# Minibinder design against a DCD domain-containing protein

The target was the DCD domain-containing protein from Candidatus Bathyarchaeota archaeon.

Target sequence: MSDSIELKRGFLFACTNKTEKECFERLLFGAERTYGPVVIRIRKGDLLFLNNLSTDVLIGIFQATSNGKYNIKPDAWNGKYPYQVNVEVLGKTMVLENARKILKKIGMGRYTILSGKKLIKLLDYFMPNNLIFNITQNLNELEPFHTILAEREKYRKNKYVEPIYEVPPIEATTFWDFP

Starting binder sequence: RKLKDNDKIAVDAFDKDGNYLGSVVITAKEIRKGKAGEYAEKNMKDPRVQLAVIIVLLIILNQ

Backbone model:
């Protein structure tokens, strides 16, 4: 159901050292005809990732600013990669080394659609380390936004302390892992 | 369990020393509409913290 795909899926594109520069100059990802059926399924808002096969890096996170379609920019890559999508960087560009190893650990083949647990695993690789988060859900029935935000100012007066029993940290190698 | 459109989610961010870096309060509907980046930028200065909060929100929505 196309109405259920918003922010539930990620798509992995590939590039090489010869084609990467145009990706950033045009804010455009492209693929050959073989991957046309996957690209056509991309909707505005979907998450995108770029694998440079020449350097074995994984670049992200991007967001689609168009649906995927044929020939958004017909002259891009001299017409060799006509199944295309417009993109923007979501926040800051992150580059992960050893893309093949990461994709193998996730259990993901090249040029596949990411969903569910696989997408979550990939997003975790892009998570900056050395940050702590407190998450509160299900606040919809009782409190206005301004009240919720005002309460968070208490954190400026007191340092956040994790629970007394320490959960071992997620391994610092989740973004970068060499055997 | 799936988040309803009007469910509010609050994410509070801290550095490794426990210093407060900001909060995002946003509905599940707004995350689905791609507004997490706008809210993170409004409430946090460091682009790395902004990205991290966006990732947390996307993980929550995809669970």
């Amino acid at each position: 159901m196309s109405d259920s795909i918003e922010l539930k899926r990620g798509f992995l594109f590939a590039c090489t050292n010869k084609t990467e520069k145009e990706c950033f100059e045009r804010l455009l990802f492209g693929a050959e005809r073989t991957y046309g059926p996957v690209v056509i399924r991309i909707r505005k808002g979907d998450l995108l990732f770029l694998n440079n096969l020449s350097t074995d890096v994984l670049i992200g996170i991007f967001q689609a600013t168009s649906n995927g379609k044929y020939n958004i920019k017909p002259d891009a890559w001299n017409g060799k990669y006509p199944y295309q999508v417009n993109v923007e960087v979501l926040g800051k560009t992150m580059v992960l080394e050893n893309a093949r190893k990461i994709l193998k650990k996730i259990g993901m083949g090249r040029y596949t659609i990411l969903s569910g647990k696989k997408l979550i695993k990939l997003l975790d690789y892009f998570m900056p380390n050395n940050l702590i988060f407190n998450i509160t859900q299900n606040l919809n029935e009782l409190e206005p936004f301004h009240t919720i935000l005002a309460e968070r100012e208490k954190y400026r007066k007191n340092k956040y302390v994790e629970p007394i029993y320490e959960v071992p940290p997620i391994e610092a190698t989740t973004f970068w892992d060499f055997p | 369990r799936k988040l309803k459109d009007n469910d509010k989610i609050a994410v509070d961010a801290f550095d490794k020393d426990g210093n407060y870096l900001g909060s995002v309060v946003i509905t599940a509907k707004e995350i689905r509409k791609g507004k997490a980046g706008e809210y993170a930028e409004k409430n946090m200065k460091d682009p790395r913290v902004q990205l991290a909060v966006i990732i947390v929100l996307l993980i929550i929505l995809n669970q």

Nothing was measured at the bench; all structures and all effects on binding were predicted by a model.

## Helix 3 near target Pro128 and Phe133

The model predicted that if A52M were engineered into the binder, the target would find it a looser partner. Ala52, in binder helix 3, sat against target Pro128 and Phe133. Methionine kept Phe133 and reached target Met127 and Leu131, but gave up Pro128. Farther along the helix, binder Ile55 lost target Ile61 and Phe126, and binder Asn62 lost target Ile120. The longer side chain probably found room only by shifting the helix. The starting design remained the parent sequence, the best design so far and the basis for the next candidate.

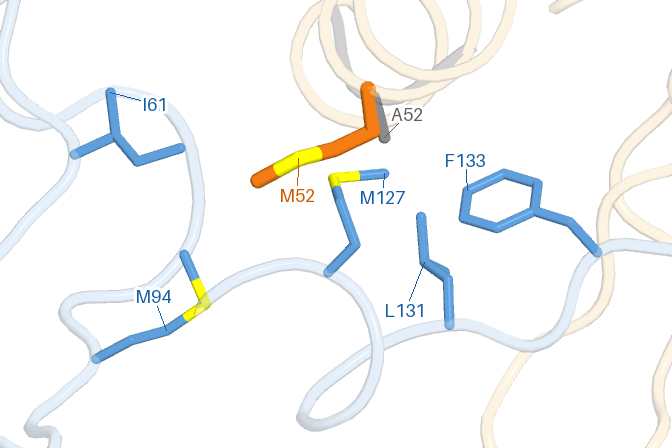
A52M near target Met127, Leu131 and Phe133, with the old binder laid onto the new pose, the old side chain in gray, the new one in orange and target residues in blue. Each close-up shows one of several predicted models, with close polar atoms joined by dashes; only those that persist from model to model count as bonds in the text.

With R48K, predicted binding improved greatly. Arg48, early in binder helix 3, had rested against target Lys92, whereas the lysine lay against target Pro128. Both side chains are positive, so net charge could not account for the difference. The slimmer lysine may have fitted this spot more easily than arginine's broad guanidinium group, although the contacts hardly explained so large a gain. This candidate became the parent sequence.

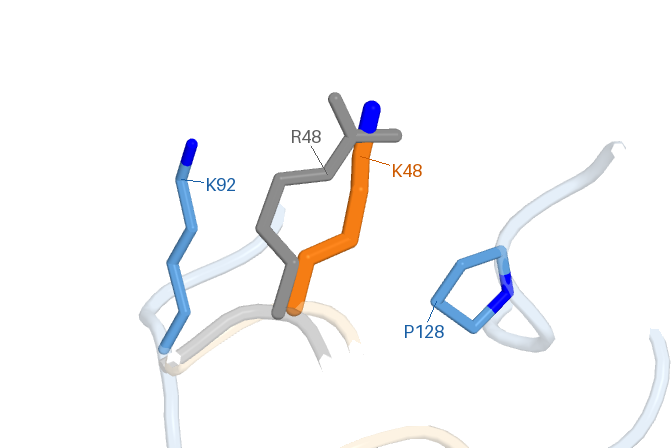
R48K with target Lys92 and Pro128.

Introducing V56L into the binder sharply lowered its computed affinity for the target. Binder Val56 touched target Phe133 and Ile135. Leucine retained both and added target Met127, while binder Thr27, on strand 2, lost contact with target Phe145. A likely reading was that valine already filled the available space, and that the extra carbon disturbed the fit elsewhere. The change was dropped.

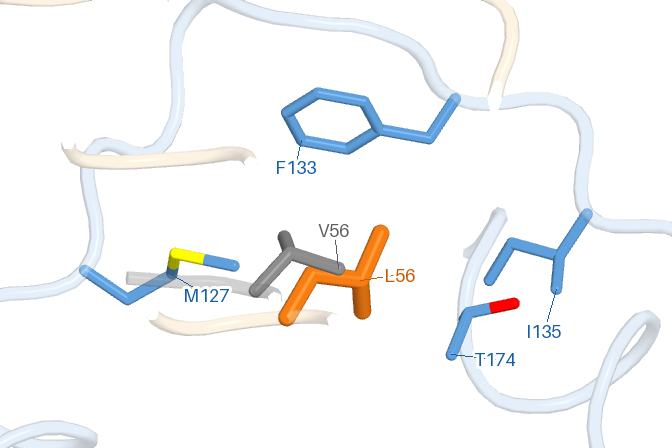
V56L among target Met127, Phe133 and Ile135.

## Helices 1 and 3 near target Lys8 and Ile120

Owing to K33E, the modelled complex weakened. Lys33, in binder helix 1, only grazed target Lys8, and glutamate made no lasting contact with the target. An acid near a lysine might look attractive, but no salt bridge formed. The contacts offered no clear cause for the decline, and the parent sequence kept Lys33.

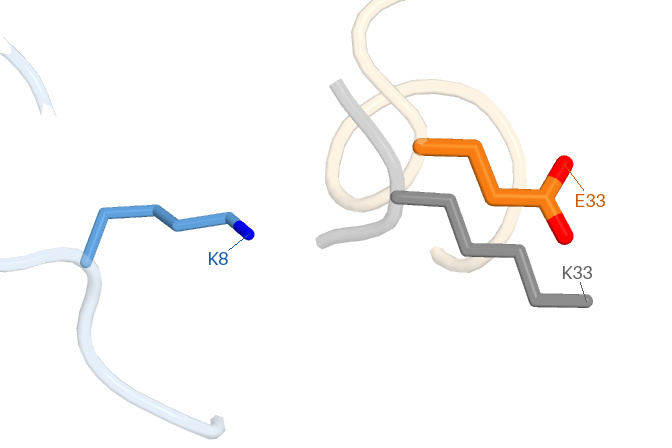
K33E shown with target Lys8.

If I59K were built into the binder, the target was expected to hold it more loosely. Binder Ile59, in helix 3, made hydrophobic contact with target Ile120 and Leu123. Lysine still touched Ile120 and formed a salt bridge with target Asp124, but it let go of Leu123, and binder Leu58 came away from target Leu47. The new ion pair apparently did not repay the lost nonpolar packing, so Ile59 stayed.

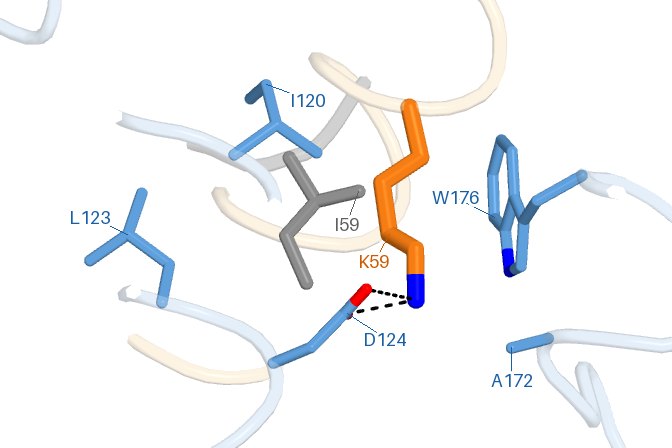
I59K beside target Ile120, Leu123 and Asp124.

## Strand 1, its adjoining loop and the end of helix 3

With A10G, binding weakened in the prediction. Binder Ala10, in strand 1, paired with target Thr136 through backbone hydrogen bonding, and glycine did the same. The losses appeared on either side: binder Lys8 no longer hydrogen-bonded to the backbone of target Glu141 and Glu143, and binder Asp12 left target Tyr155. Glycine is flexible and a poor strand former, so it may have loosened the segment that positioned those side chains. The alanine was retained.

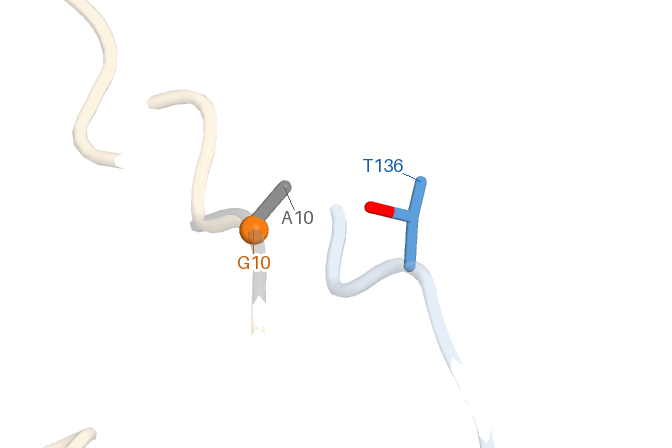
A10G next to target Thr136, with the old binder laid onto the new pose.

Introducing N62S cut the binder's predicted affinity by a wide margin. Asn62, near the end of binder helix 3, leaned on target Ile120. Serine touched target Leu7 instead, and binder Ile59 also lost its contact with Ile120. The shorter side chain seemed unable to keep this end of the helix seated over that hydrophobic residue. The candidate was set aside.

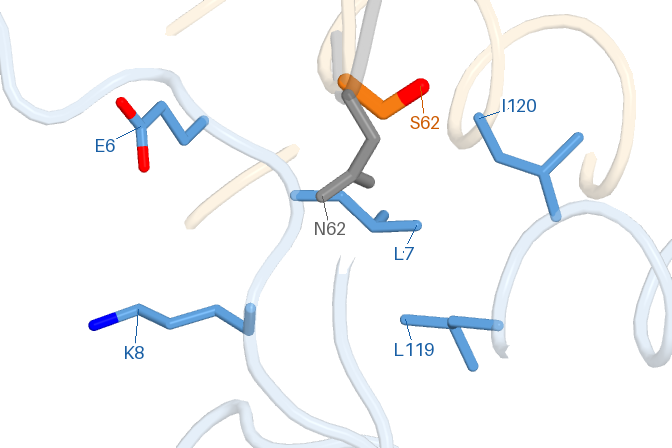
N62S with target Leu7, Lys8 and Ile120.

As a result of N19H, the complex was computed to be weaker. Position 19 lay in the binder loop after strand 1, where asparagine and histidine alike only brushed target Lys159. Next door, however, binder Gly18 lost its backbone hydrogen bond to target Tyr160. Asparagine readily adopts the backbone angles of tight turns, so its value here may have lain in shaping the loop. The parent sequence was unchanged.

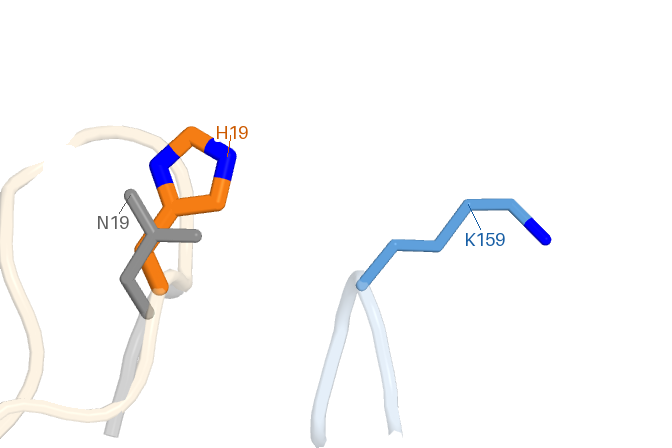
N19H near target Lys159.

If L58Y were engineered in, the model indicated, the target would find the binder a much looser partner. Binder Leu58, in helix 3, nestled against target Leu47 and Leu123. Tyrosine kept only Leu47, and binder Asn62 parted from target Ile120. A long, rigid ring with a polar tip probably matched this aliphatic patch less well than leucine did. Leu58 was kept.

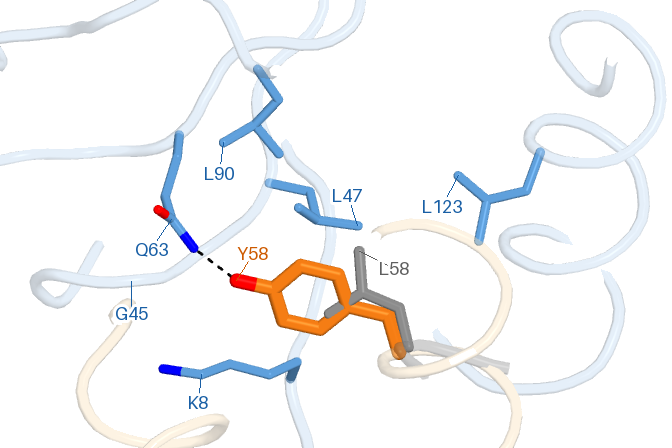
L58Y among target Lys8, Leu47 and Leu123.

## Around target Gly91 and Pro128

With G37Q, modelled binding became much stronger. Gly37, in binder helix 2, had no persistent contact with the target. Glutamine lay against target Leu90 and hydrogen-bonded to the backbone of target Gly91, while binder Lys48 picked up a contact with target Lys92. Glutamine plausibly suited this target loop because its methylene groups could meet the leucine while its amide reached the main chain. Replacing a glycine may also have steadied the helix. This candidate, carrying R48K+G37Q, became the parent sequence.

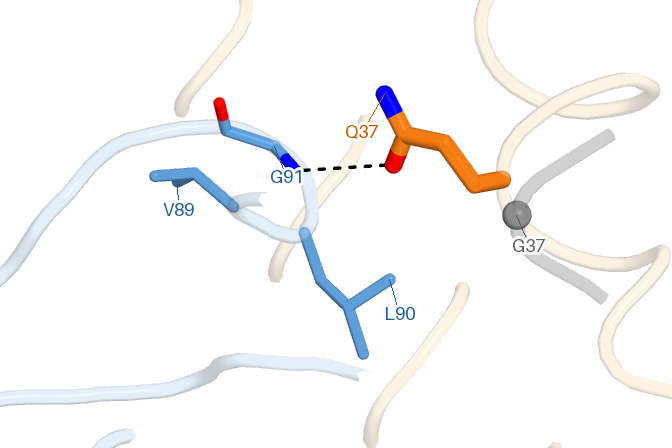
G37Q alongside target Val89, Leu90 and Gly91.

Introducing Q50I left the binder's predicted affinity about where it was. Binder Gln50, in helix 3, made only glancing contact with target Gly91, and isoleucine settled more fully against it. Binder Gln37 gained a hydrogen bond to the backbone of target Val89, and binder Asn43 met target Leu149, but binder Val49 lost target Leu131. These shifts may have offset one another, and the change was not carried forward.

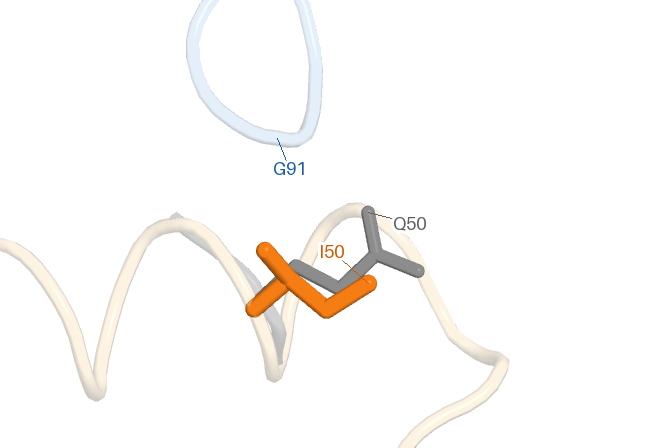
Q50I beside target Gly91.

Owing to A52R, the predicted complex weakened severely. Where binder Ala52 had fitted against target Pro128 and Phe133, arginine stretched across target Met127, Asn129, Leu131 and Phe133. It also formed a salt bridge with target Asp124 and a hydrogen bond to the Pro128 backbone, and binder Leu51 gained target Leu90 and Met127. However, the backbone of binder Gly34 lost its hydrogen bond to target Gln63, and binder Gln37 and Lys48 lost their packing against target Leu90 and Lys92, respectively. As with methionine, a long side chain here appeared to make local contacts at the expense of the wider fit. Ala52 stayed.

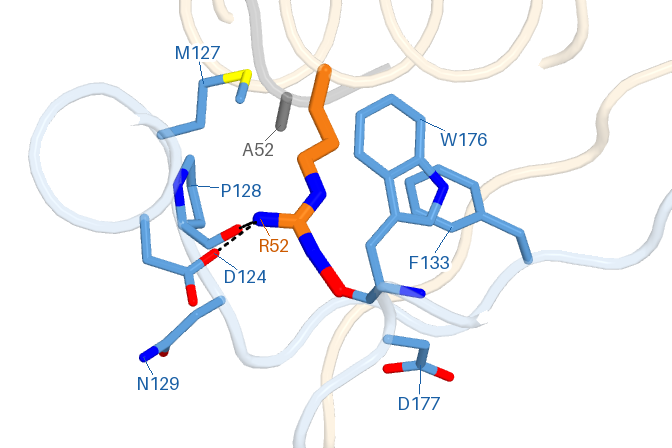
A52R with target Asp124, Met127, Pro128, Asn129 and Phe133.

Had L51V been built in, the target was predicted to find the binder a far looser partner. Binder Leu51, in helix 3, spanned target Ile61, Met94 and Pro128. Valine kept Met94 but otherwise touched target Gly91 and Lys92. Binder Gly34 lost its hydrogen bond to target Gln63, and binder Lys48 separated from target Lys92. Valine is shorter and branches closer to the backbone, so it probably could not bridge the same hydrophobic surface. The change was rejected.

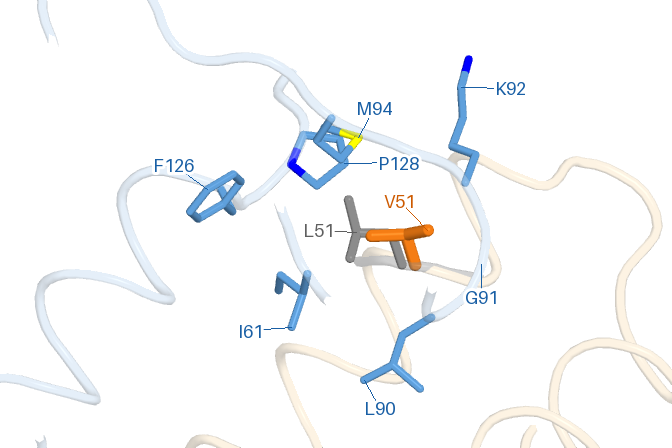
L51V among target Ile61, Gly91, Lys92, Met94 and Pro128.

## Near target Glu141 and Phe145

With Y39W, computed binding held roughly steady. Binder Tyr39, in helix 2, skimmed target Phe145, and the larger tryptophan ring made firmer contact with it. Meanwhile, binder Val49 slipped off target Leu131. Any benefit from the aromatic contact may have been cancelled by that loss, and the parent sequence kept its tyrosine.

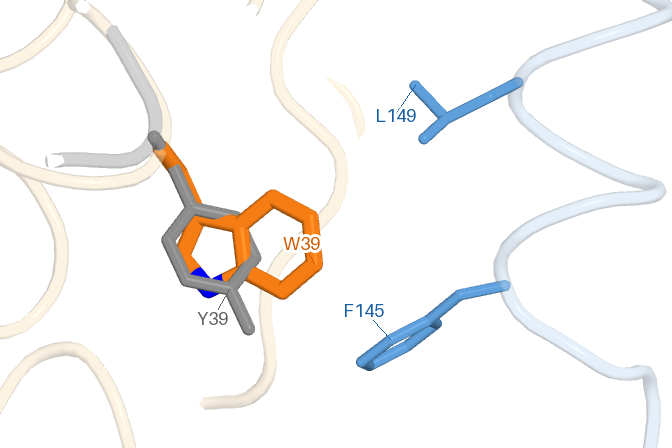
Y39W near target Phe145 and Leu149.

Introducing N6Q kept the expected affinity essentially the same. Binder Asn6, in a loop, came just within reach of target Glu141, and glutamine had no consistent partner on the target. Exchanging one amide for another presumably mattered little at a position so lightly engaged. The change was not adopted.

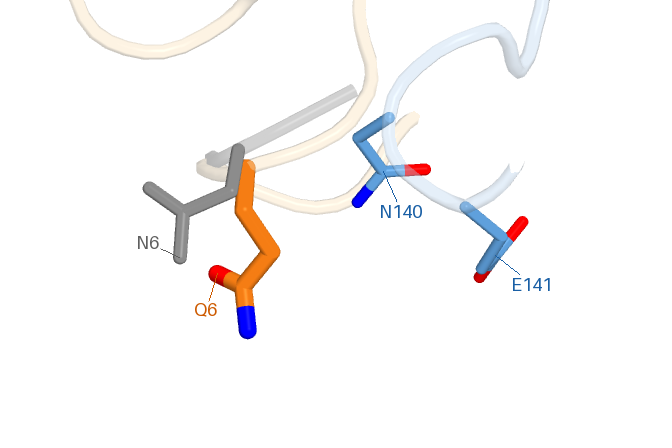
N6Q shown with target Asn140 and Glu141.

## Helix 3 at target Ile61 and Met94

Owing to L51Y, the complex became much weaker in the model. Like binder Leu51, tyrosine touched target Met94 and Pro128, but it exchanged target Ile61 for Lys92. Binder Pro47 and Lys48 both lost that lysine, and the hydrogen bond from binder Gly34 to target Gln63 disappeared. The smaller valine and the larger tyrosine had each given up Ile61, which suggested that the site depended on leucine's particular shape. Leu51 was retained.

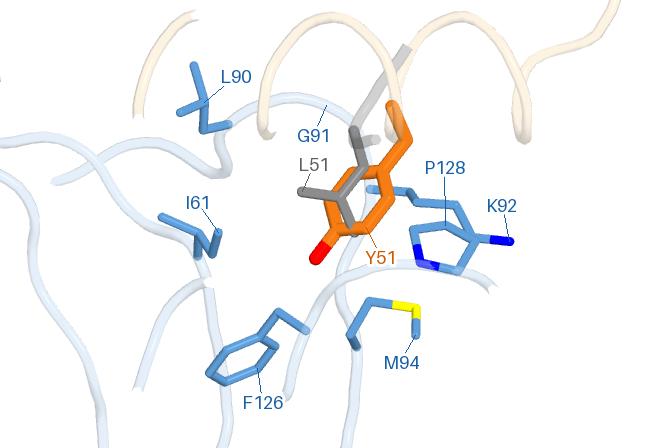
L51Y among target Ile61, Lys92, Met94 and Pro128.

## The whole interface

The best design was R48K+G37Q. It was predicted to bind far better than the starting design, and its interface was modelled with confidence.

Final binder sequence: RKLKDNDKIAVDAFDKDGNYLGSVVITAKEIRKGKAQEYAEKNMKDPKVQLAVIIVLLIILNQ

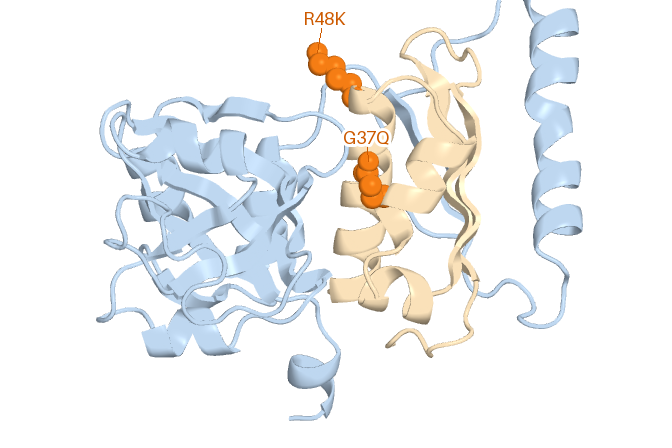
The whole final complex, with the target in pale blue, the binder in pale orange and the side chains of R48K+G37Q as orange spheres.

The predictions favored a binder that combined strand pairing with a closely fitted hydrophobic helix. Binder Ala10, Asp12, Phe14 and Lys16 paired backbone to backbone with target Thr136, Asn134, Ile132 and Asn130, respectively. Binder Asp12 also formed a salt bridge with target Arg152, and binder Val25 covered target Phe145, Ile148 and Leu149, although neither position was varied. Alanine was preferred over glycine at binder position 10, and asparagine over histidine at 19, possibly because they supported the backbone's shape.

Along binder helix 3, the predictions favored nonpolar side chains of closely matched size: leucine at 51 and 58, a small alanine at 52, valine at 56 and isoleucine at 59. At the helix's end, Asn62 was preferred over the shorter serine. The predicted gains came from beside this hydrophobic face, with lysine in place of arginine at binder position 48 and a glutamine at 37 that reached target Leu90 and the Gly91 backbone.

The predictions argued against extra bulk at binder positions 52, 56 and 58, a smaller or larger residue at 51, a positive charge at 52 or 59, and charge reversal at 33. On this target, even a new salt bridge was not favored when it came with the loss of existing packing.